The starting design is a nanobody that the modelling cannot place on its target with confidence, so none of its contacts can be relied on. The target is a ribonuclease P protein component from the PVC group of bacteria. All structures and changes in binding here are computed, and none is confirmed by measurement. Numbering runs sequentially along each chain and follows no antibody scheme.

Target: MSTRLPGAKYRSVFDSGRVLKGRLMSAWVVRKPDAGRQAGVVVSKKSFHDAVDRNRAKRIMREAFRLSVDQVPGDSDWVLVGRSSLRGKKVADVAAELRWMCGRC

Starting nanobody: QVQLVETGGGLVQPGGSLKLSCAASGSTSGIYEMGWYRQAPGKQRELVATMTYTGLTDSEDSVKGRFTISRDNAKNTVYLQMNSLKPEDTAVYYCNAESVDEGDDDYWGQGTQVTVSS

Predicted complex (target, then binder):
Amino acid sequence: MSTRLPGAKYRSVFDSGRVLKGRLMSAWVVRKPDAGRQAGVVVSKKSFHDAVDRNRAKRIMREAFRLSVDQVPGDSDWVLVGRSSLRGKKVADVAAELRWMCGRC
Amino acid sequence: QVQLVETGGGLVQPGGSLKLSCAASGSTSGIYEMGWYRQAPGKQRELVATMTYTGLTDSEDSVKGRFTISRDNAKNTVYLQMNSLKPEDTAVYYCNAESVDEGDDDYWGQGTQVTVSS
Repeated sequence: MSTRLPGAKYRSVFDSGRVLKGRLMSAWVVRKPDAGRQAGVVVSKKSFHDAVDRNRAKRIMREAFRLSVDQVPGDSDWVLVGRSSLRGKKVADVAAELRWMCGRC
Repeated sequence: QVQLVETGGGLVQPGGSLKLSCAASGSTSGIYEMGWYRQAPGKQRELVATMTYTGLTDSEDSVKGRFTISRDNAKNTVYLQMNSLKPEDTAVYYCNAESVDEGDDDYWGQGTQVTVSS
């Protein structure tokens, strides 16, 4: 039901996931039977120095994932890493890139 | 619920070296980025070096080439190797961790004093 990846699963997605590189974010994606349309979102302090900017970037990525869930494979878990180019972008921009990514996983 | 414990601070002569350690415990599997900040008396806390789980690092220009951040994922520990220490490196050094868990808050250690003096 929840689209939010539990913290306990982040490392396995990073360690074994296929990497998809976009302009606004990079994604790690695993496909496995016990995965289920969940995403974690992170940003680095190198890319987003200010905490307010980091929190906004995370919210935008989470909402974009929720809006794109119909395109997400049912057996997939994701971690989305925001790039600095995400600054100033809107949910619709991120959702478009995410739909592009979903077509390639 | 992440707890951070710093060790390795102390008094050292100019040109000396110290290695700081920060061990994380608790709900550590959600930690994406760990690093070090420092605060000298009368100054604001400033970034020294950080490292993401994927190995991406950043550091303050004044410490590049002298300080090296590293991590041991199995121990949930980050290290700061500080070489060629100068008196201006004197500060309290704080470990920081950012978790993907609810709340979006950073976790901070209590700090360890580094003093560079003759």

Every mutation is in the binder, and each variant is compared with its parent, the best design up to that point.

## S29I

S29, in CDR1, has no established contacts. Versus the parent, the S29I variant is probably the weaker binder. Its position on the target is also uncertain, so no contact explains the drop. Serine stays.

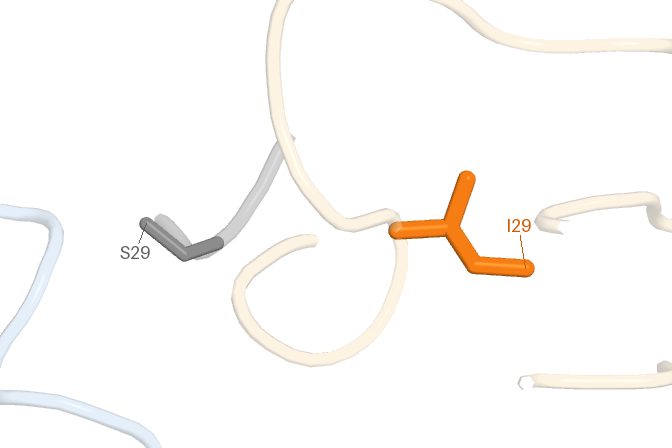
S29I, with the old binder overlaid on the new pose and no target residue near enough to draw; close-ups show old side chains in gray, new ones in orange and target residues in blue. Here and below, any dashes link polar atoms that lie close in one sampled model; some don't hold up in repeat predictions, and the text doesn't count them.

## Y32R

Y32, also in CDR1, likewise has no known partner. The Y32R form is predicted to grip the target less tightly. It still lacks a reliable pose, though added positive charge may be unwelcome on so basic a protein. Tyrosine stays.

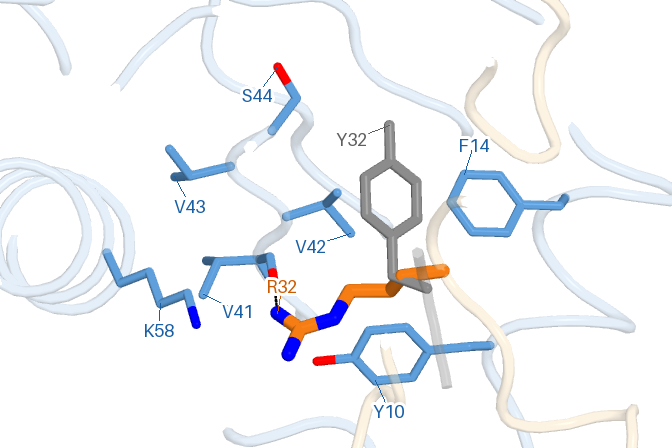
Y32R near target residues Y10, F14, V42 and K58.

## D106E

D106, in CDR3, has no assigned contacts, and glutamate lengthens it by one methylene. In predicted binding, the D106E variant outperforms the parent. A credible pose emerges, with E106 forming a salt bridge to the target's K45, plausibly thanks to the extra reach. This variant becomes the parent.

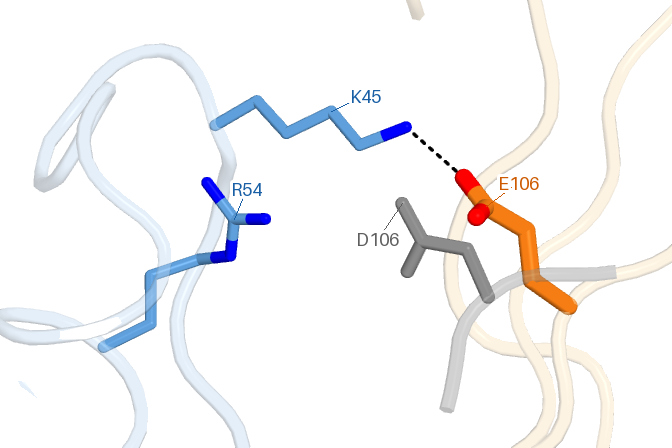
D106E with target residues K45 and R54.

## T28P/I31L/N96Y/D104E

In CDR1, T28 makes a backbone hydrogen bond to the target's R11, which I31 grazes. In CDR3, N96 hydrogen-bonds to target K45 and D104 forms a salt bridge with target R62. This variant is probably a much weaker binder than the parent, and its placement becomes unreliable. Proline constrains the backbone and tyrosine may crowd K45, but no single mutation can be blamed. None is kept.

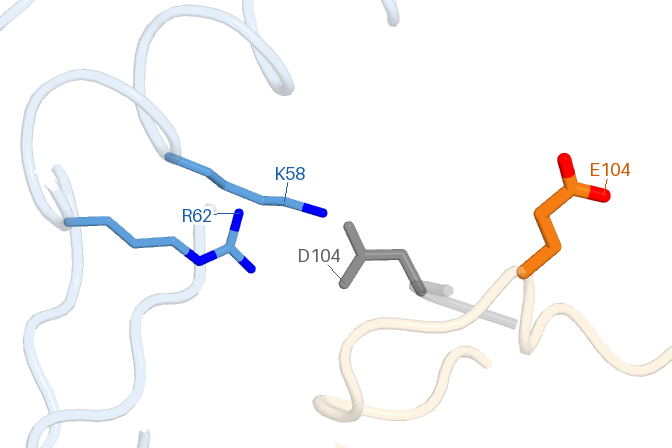
D104E, overlaid on the parent's pose, with target residues K58 and R62.

## Y53M

Y53, in CDR2, lies against the target's R11, F14 and D15 and hydrogen-bonds to D15. The Y53M form is expected to grip far less tightly. No dependable pose remains. Methionine offers neither ring nor hydroxyl, and either loss could matter.

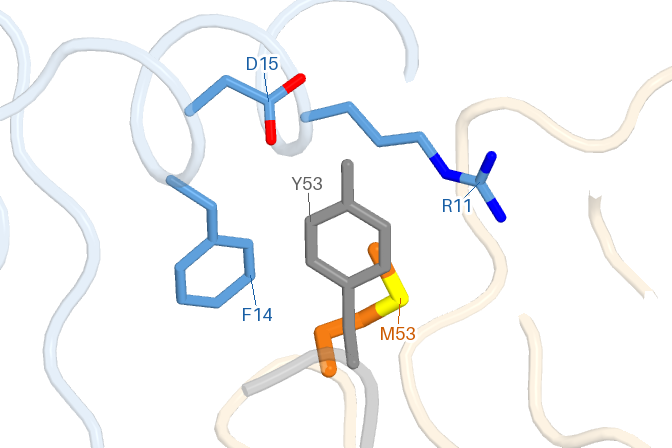
Y53M, overlaid on the parent's pose, with target residues R11, F14 and D15.

## T57I

T57, in CDR2, only brushes the target's K46. The variant's predicted binding falls far short of the parent's, and the pose becomes uncertain. So slight a contact does not explain this; the parent's pose may simply be fragile.

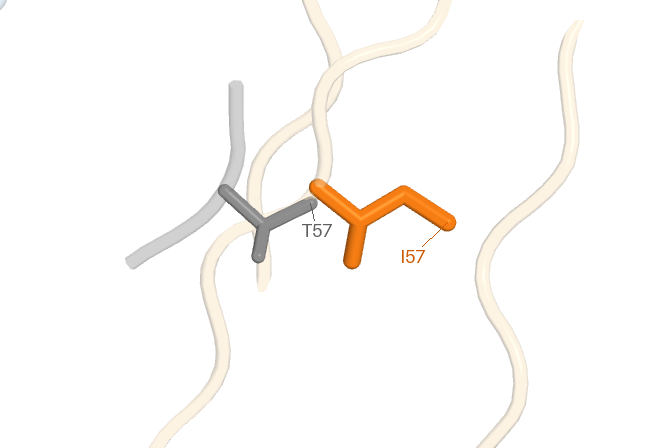
T57I, with no target residue near enough to draw.

## Y32R/E33Q/T54Q/L56F

In CDR1, Y32 rests on target F14 and V42, while E33 lies along target S44 and K45 and hydrogen-bonds to the K45 backbone. In CDR2, T54 contacts target F14 and W28, and L56 contacts target K46. Against the parent, this variant is probably much weaker. It has no trustworthy pose. Putting a charge on a hydrophobic patch, removing an acid beside a lysine and enlarging two packed side chains could each contribute. All are dropped.

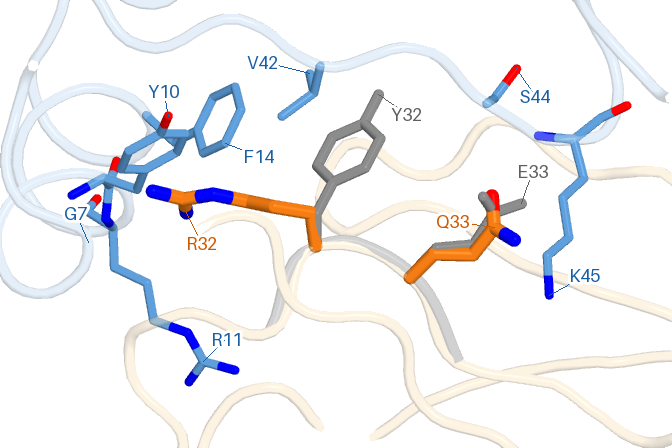
Y32R and E33Q, overlaid on the parent's pose, near target residues F14, V42, S44 and K45.

## Y53W

Tryptophan puts a larger ring where Y53 meets the target's R11, F14 and D15. This form's modelled grip is far looser, and its placement is doubtful. The indole can donate a hydrogen bond, but probably not from where tyrosine reaches D15.

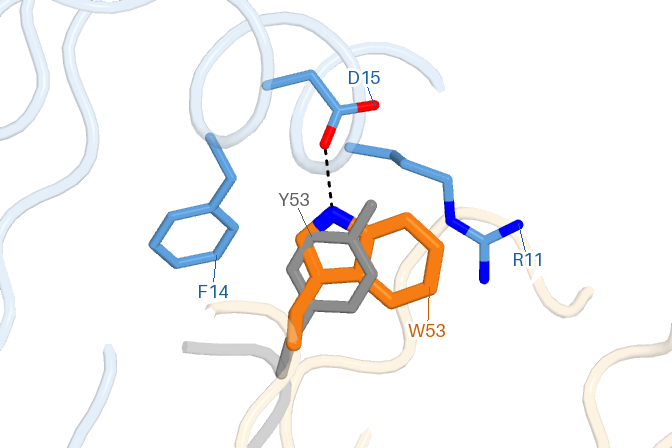
Y53W with target residues R11, F14 and D15.

## Y32K

Lysine replaces the Y32 ring that covers target F14 and V42. In predicted binding, the variant badly underperforms the parent, with no settled pose. As with arginine earlier, a flexible cation seems a poor substitute for an aromatic ring on this hydrophobic patch.

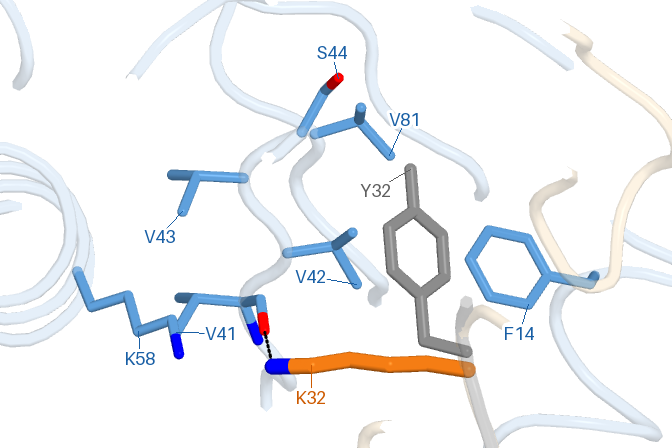
Y32K near target residues F14, V42, V43 and K58.

## D104N

D104 pairs with the target's R62, and asparagine keeps its size without its charge. The D104N variant is probably a far weaker binder than the parent. The pose is no longer secure, suggesting that this parent depends on the salt bridge or on the negative charge more generally.

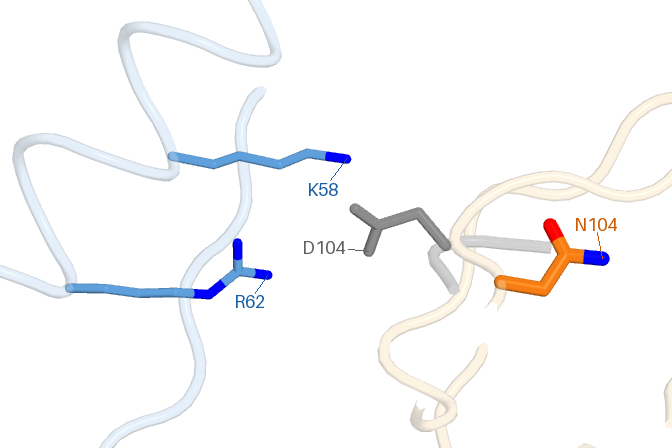
D104N with target residues K58 and R62.

## Y53F

Phenylalanine keeps the ring that Y53 sets against target R11, F14 and D15, removing only the hydroxyl. The Y53F form is predicted to hold the target much less tightly. It cannot be placed reliably, which points to the hydroxyl, and its likely bond to D15, as important.

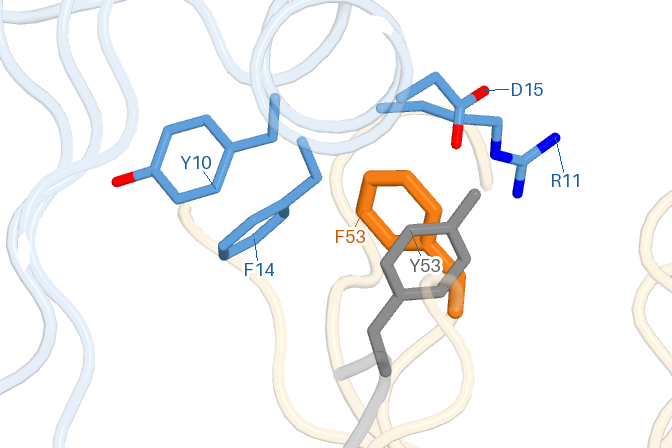
Y53F with target residues Y10, R11, F14 and D15.

## Y53W/T54D/L56V/E106W

These mutations alter the CDR2 contacts of Y53 with target R11, F14 and D15, T54 with F14 and W28, and L56 with K46, along with E106's salt bridge to K45. Computed binding lags far behind the parent's, and no clear pose survives. Y53W alone does similar damage, so little can be learned about the other mutations. The parent stands.

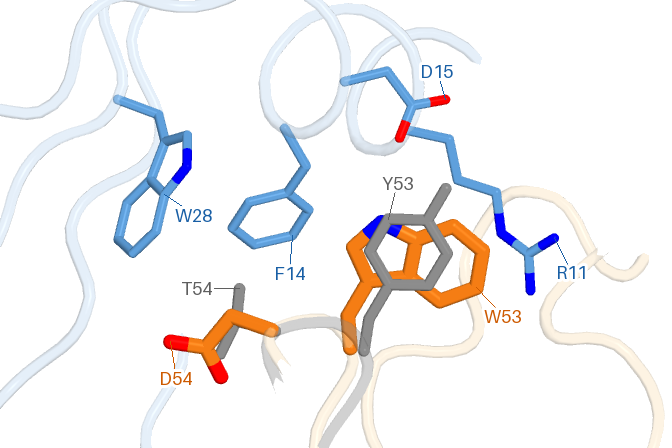
Y53W and T54D, overlaid on the parent's pose, with target residues R11, F14, D15 and W28.

## Y53L

Leucine offers a branched, nonpolar side chain where Y53 touches target R11, F14 and D15. This variant is probably much weaker than the parent, and its pose is unresolved. Methionine, tryptophan, phenylalanine and leucine all lack tyrosine's hydroxyl, so a well-placed hydrogen bond to D15 is the simplest inference. Y53 stays.

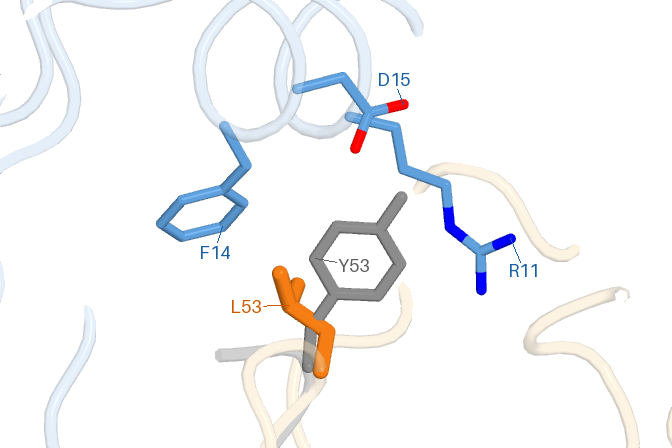
Y53L, overlaid on the parent's pose, with target residues R11, F14 and D15.

## D58W

D58, in CDR2, sits against the target's K46 and hydrogen-bonds to its H49. The D58W form is predicted to grip far more tightly. W58 keeps the K46 contact and gives up the hydrogen bond, while the binder's E98 gains a salt bridge with target R54. A broad indole suits lysine's aliphatic stem and may help seat the whole binder. D58W is carried forward.

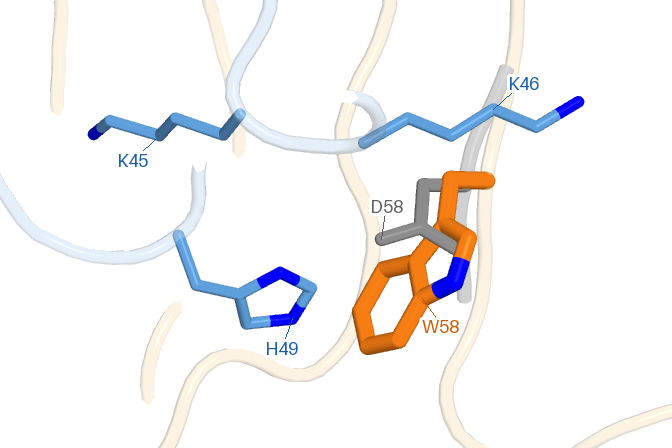
D58W with target residues K45, K46 and H49.

## T28V/G30S/V100G/E102G

In CDR1, T28 bonds through its backbone to target R11, and G30 skims target G7. In CDR3, V100 lies on target Y10 and V42, and E102 on target R4. The variant's modelled binding outperforms the parent's.

V28 retains the backbone bond, S30 sits more fully against G7, G100 makes a backbone hydrogen bond to Y10, and G102 has only a faint contact with R4. The binder's S29 also gains contact with target A8 and R11, and Y32 with target V43. The glycines may let CDR3 adjust while CDR1 settles closer, but credit cannot be divided among the mutations. All four enter the parent.

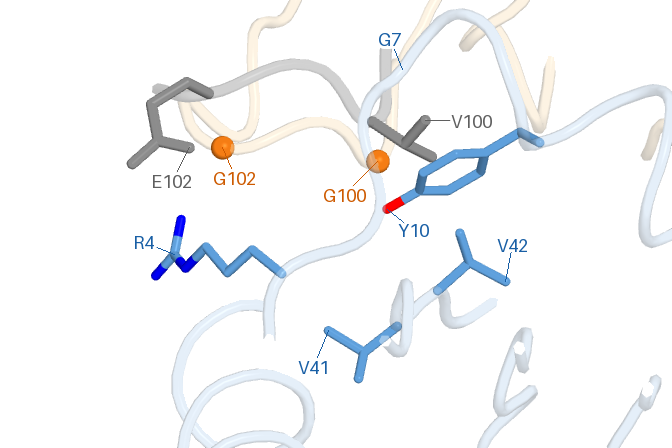
V100G and E102G with target residues R4, G7, Y10 and V42.

## W58D

W58 now lies against both K46 and H49 of the target, and this mutation restores aspartate. Versus the parent, the variant is probably a far weaker binder. D58 touches only K46, and the binder also loses V28's backbone bond to target R11 and L47's contact with target K45. These wider losses suggest that tryptophan steadies the overall pose. W58 stays.

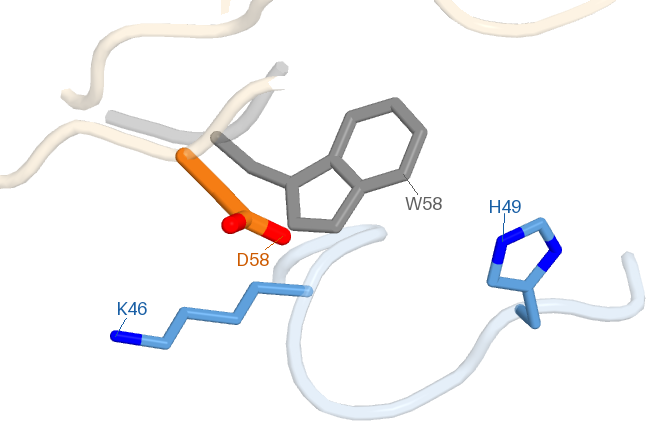
W58D with target residues K46 and H49.

## The resulting design

The best design is T28V/G30S/D58W/V100G/E102G/D106E. It has a confidently modelled interface and far better predicted binding than the start.

Final nanobody: QVQLVETGGGLVQPGGSLKLSCAASGSVSSIYEMGWYRQAPGKQRELVATMTYTGLTWSEDSVKGRFTISRDNAKNTVYLQMNSLKPEDTAVYYCNAESGDGGDDEYWGQGTQVTVSS

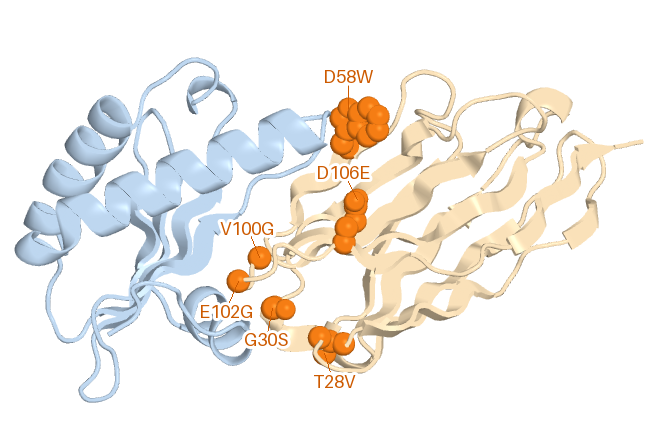
The whole final complex, with the target in pale blue, the binder in pale orange and side chains that differ from the start as orange spheres.

## What the target wants

The predictions favor aromatic side chains at three binder positions: Y32 over the target's F14 and strand residue V42, Y53 against helix residues R11, F14 and D15, and W58 on loop residues K46 and H49. Position 53 appears to need tyrosine specifically.

They also favor acidic and polar partners for the target's basic residues. Target K45 receives a salt bridge from E106, side-chain hydrogen bonds from N96 and framework Y37, and a bond to its backbone from E33. The binder's E98 pairs with target R54 and K58. Small residues at 29, 30 and 100 fit beside the target's G7 to R11 stretch, although the changes at 30 and 100 are supported only as part of a group.

The predictions argue against a cation at 32, aspartate at 58 or 106, and isoleucine at 29 or 57. Neutralizing D104 is also risky, though that test uses an earlier parent and the R62 salt bridge is absent from the final interface.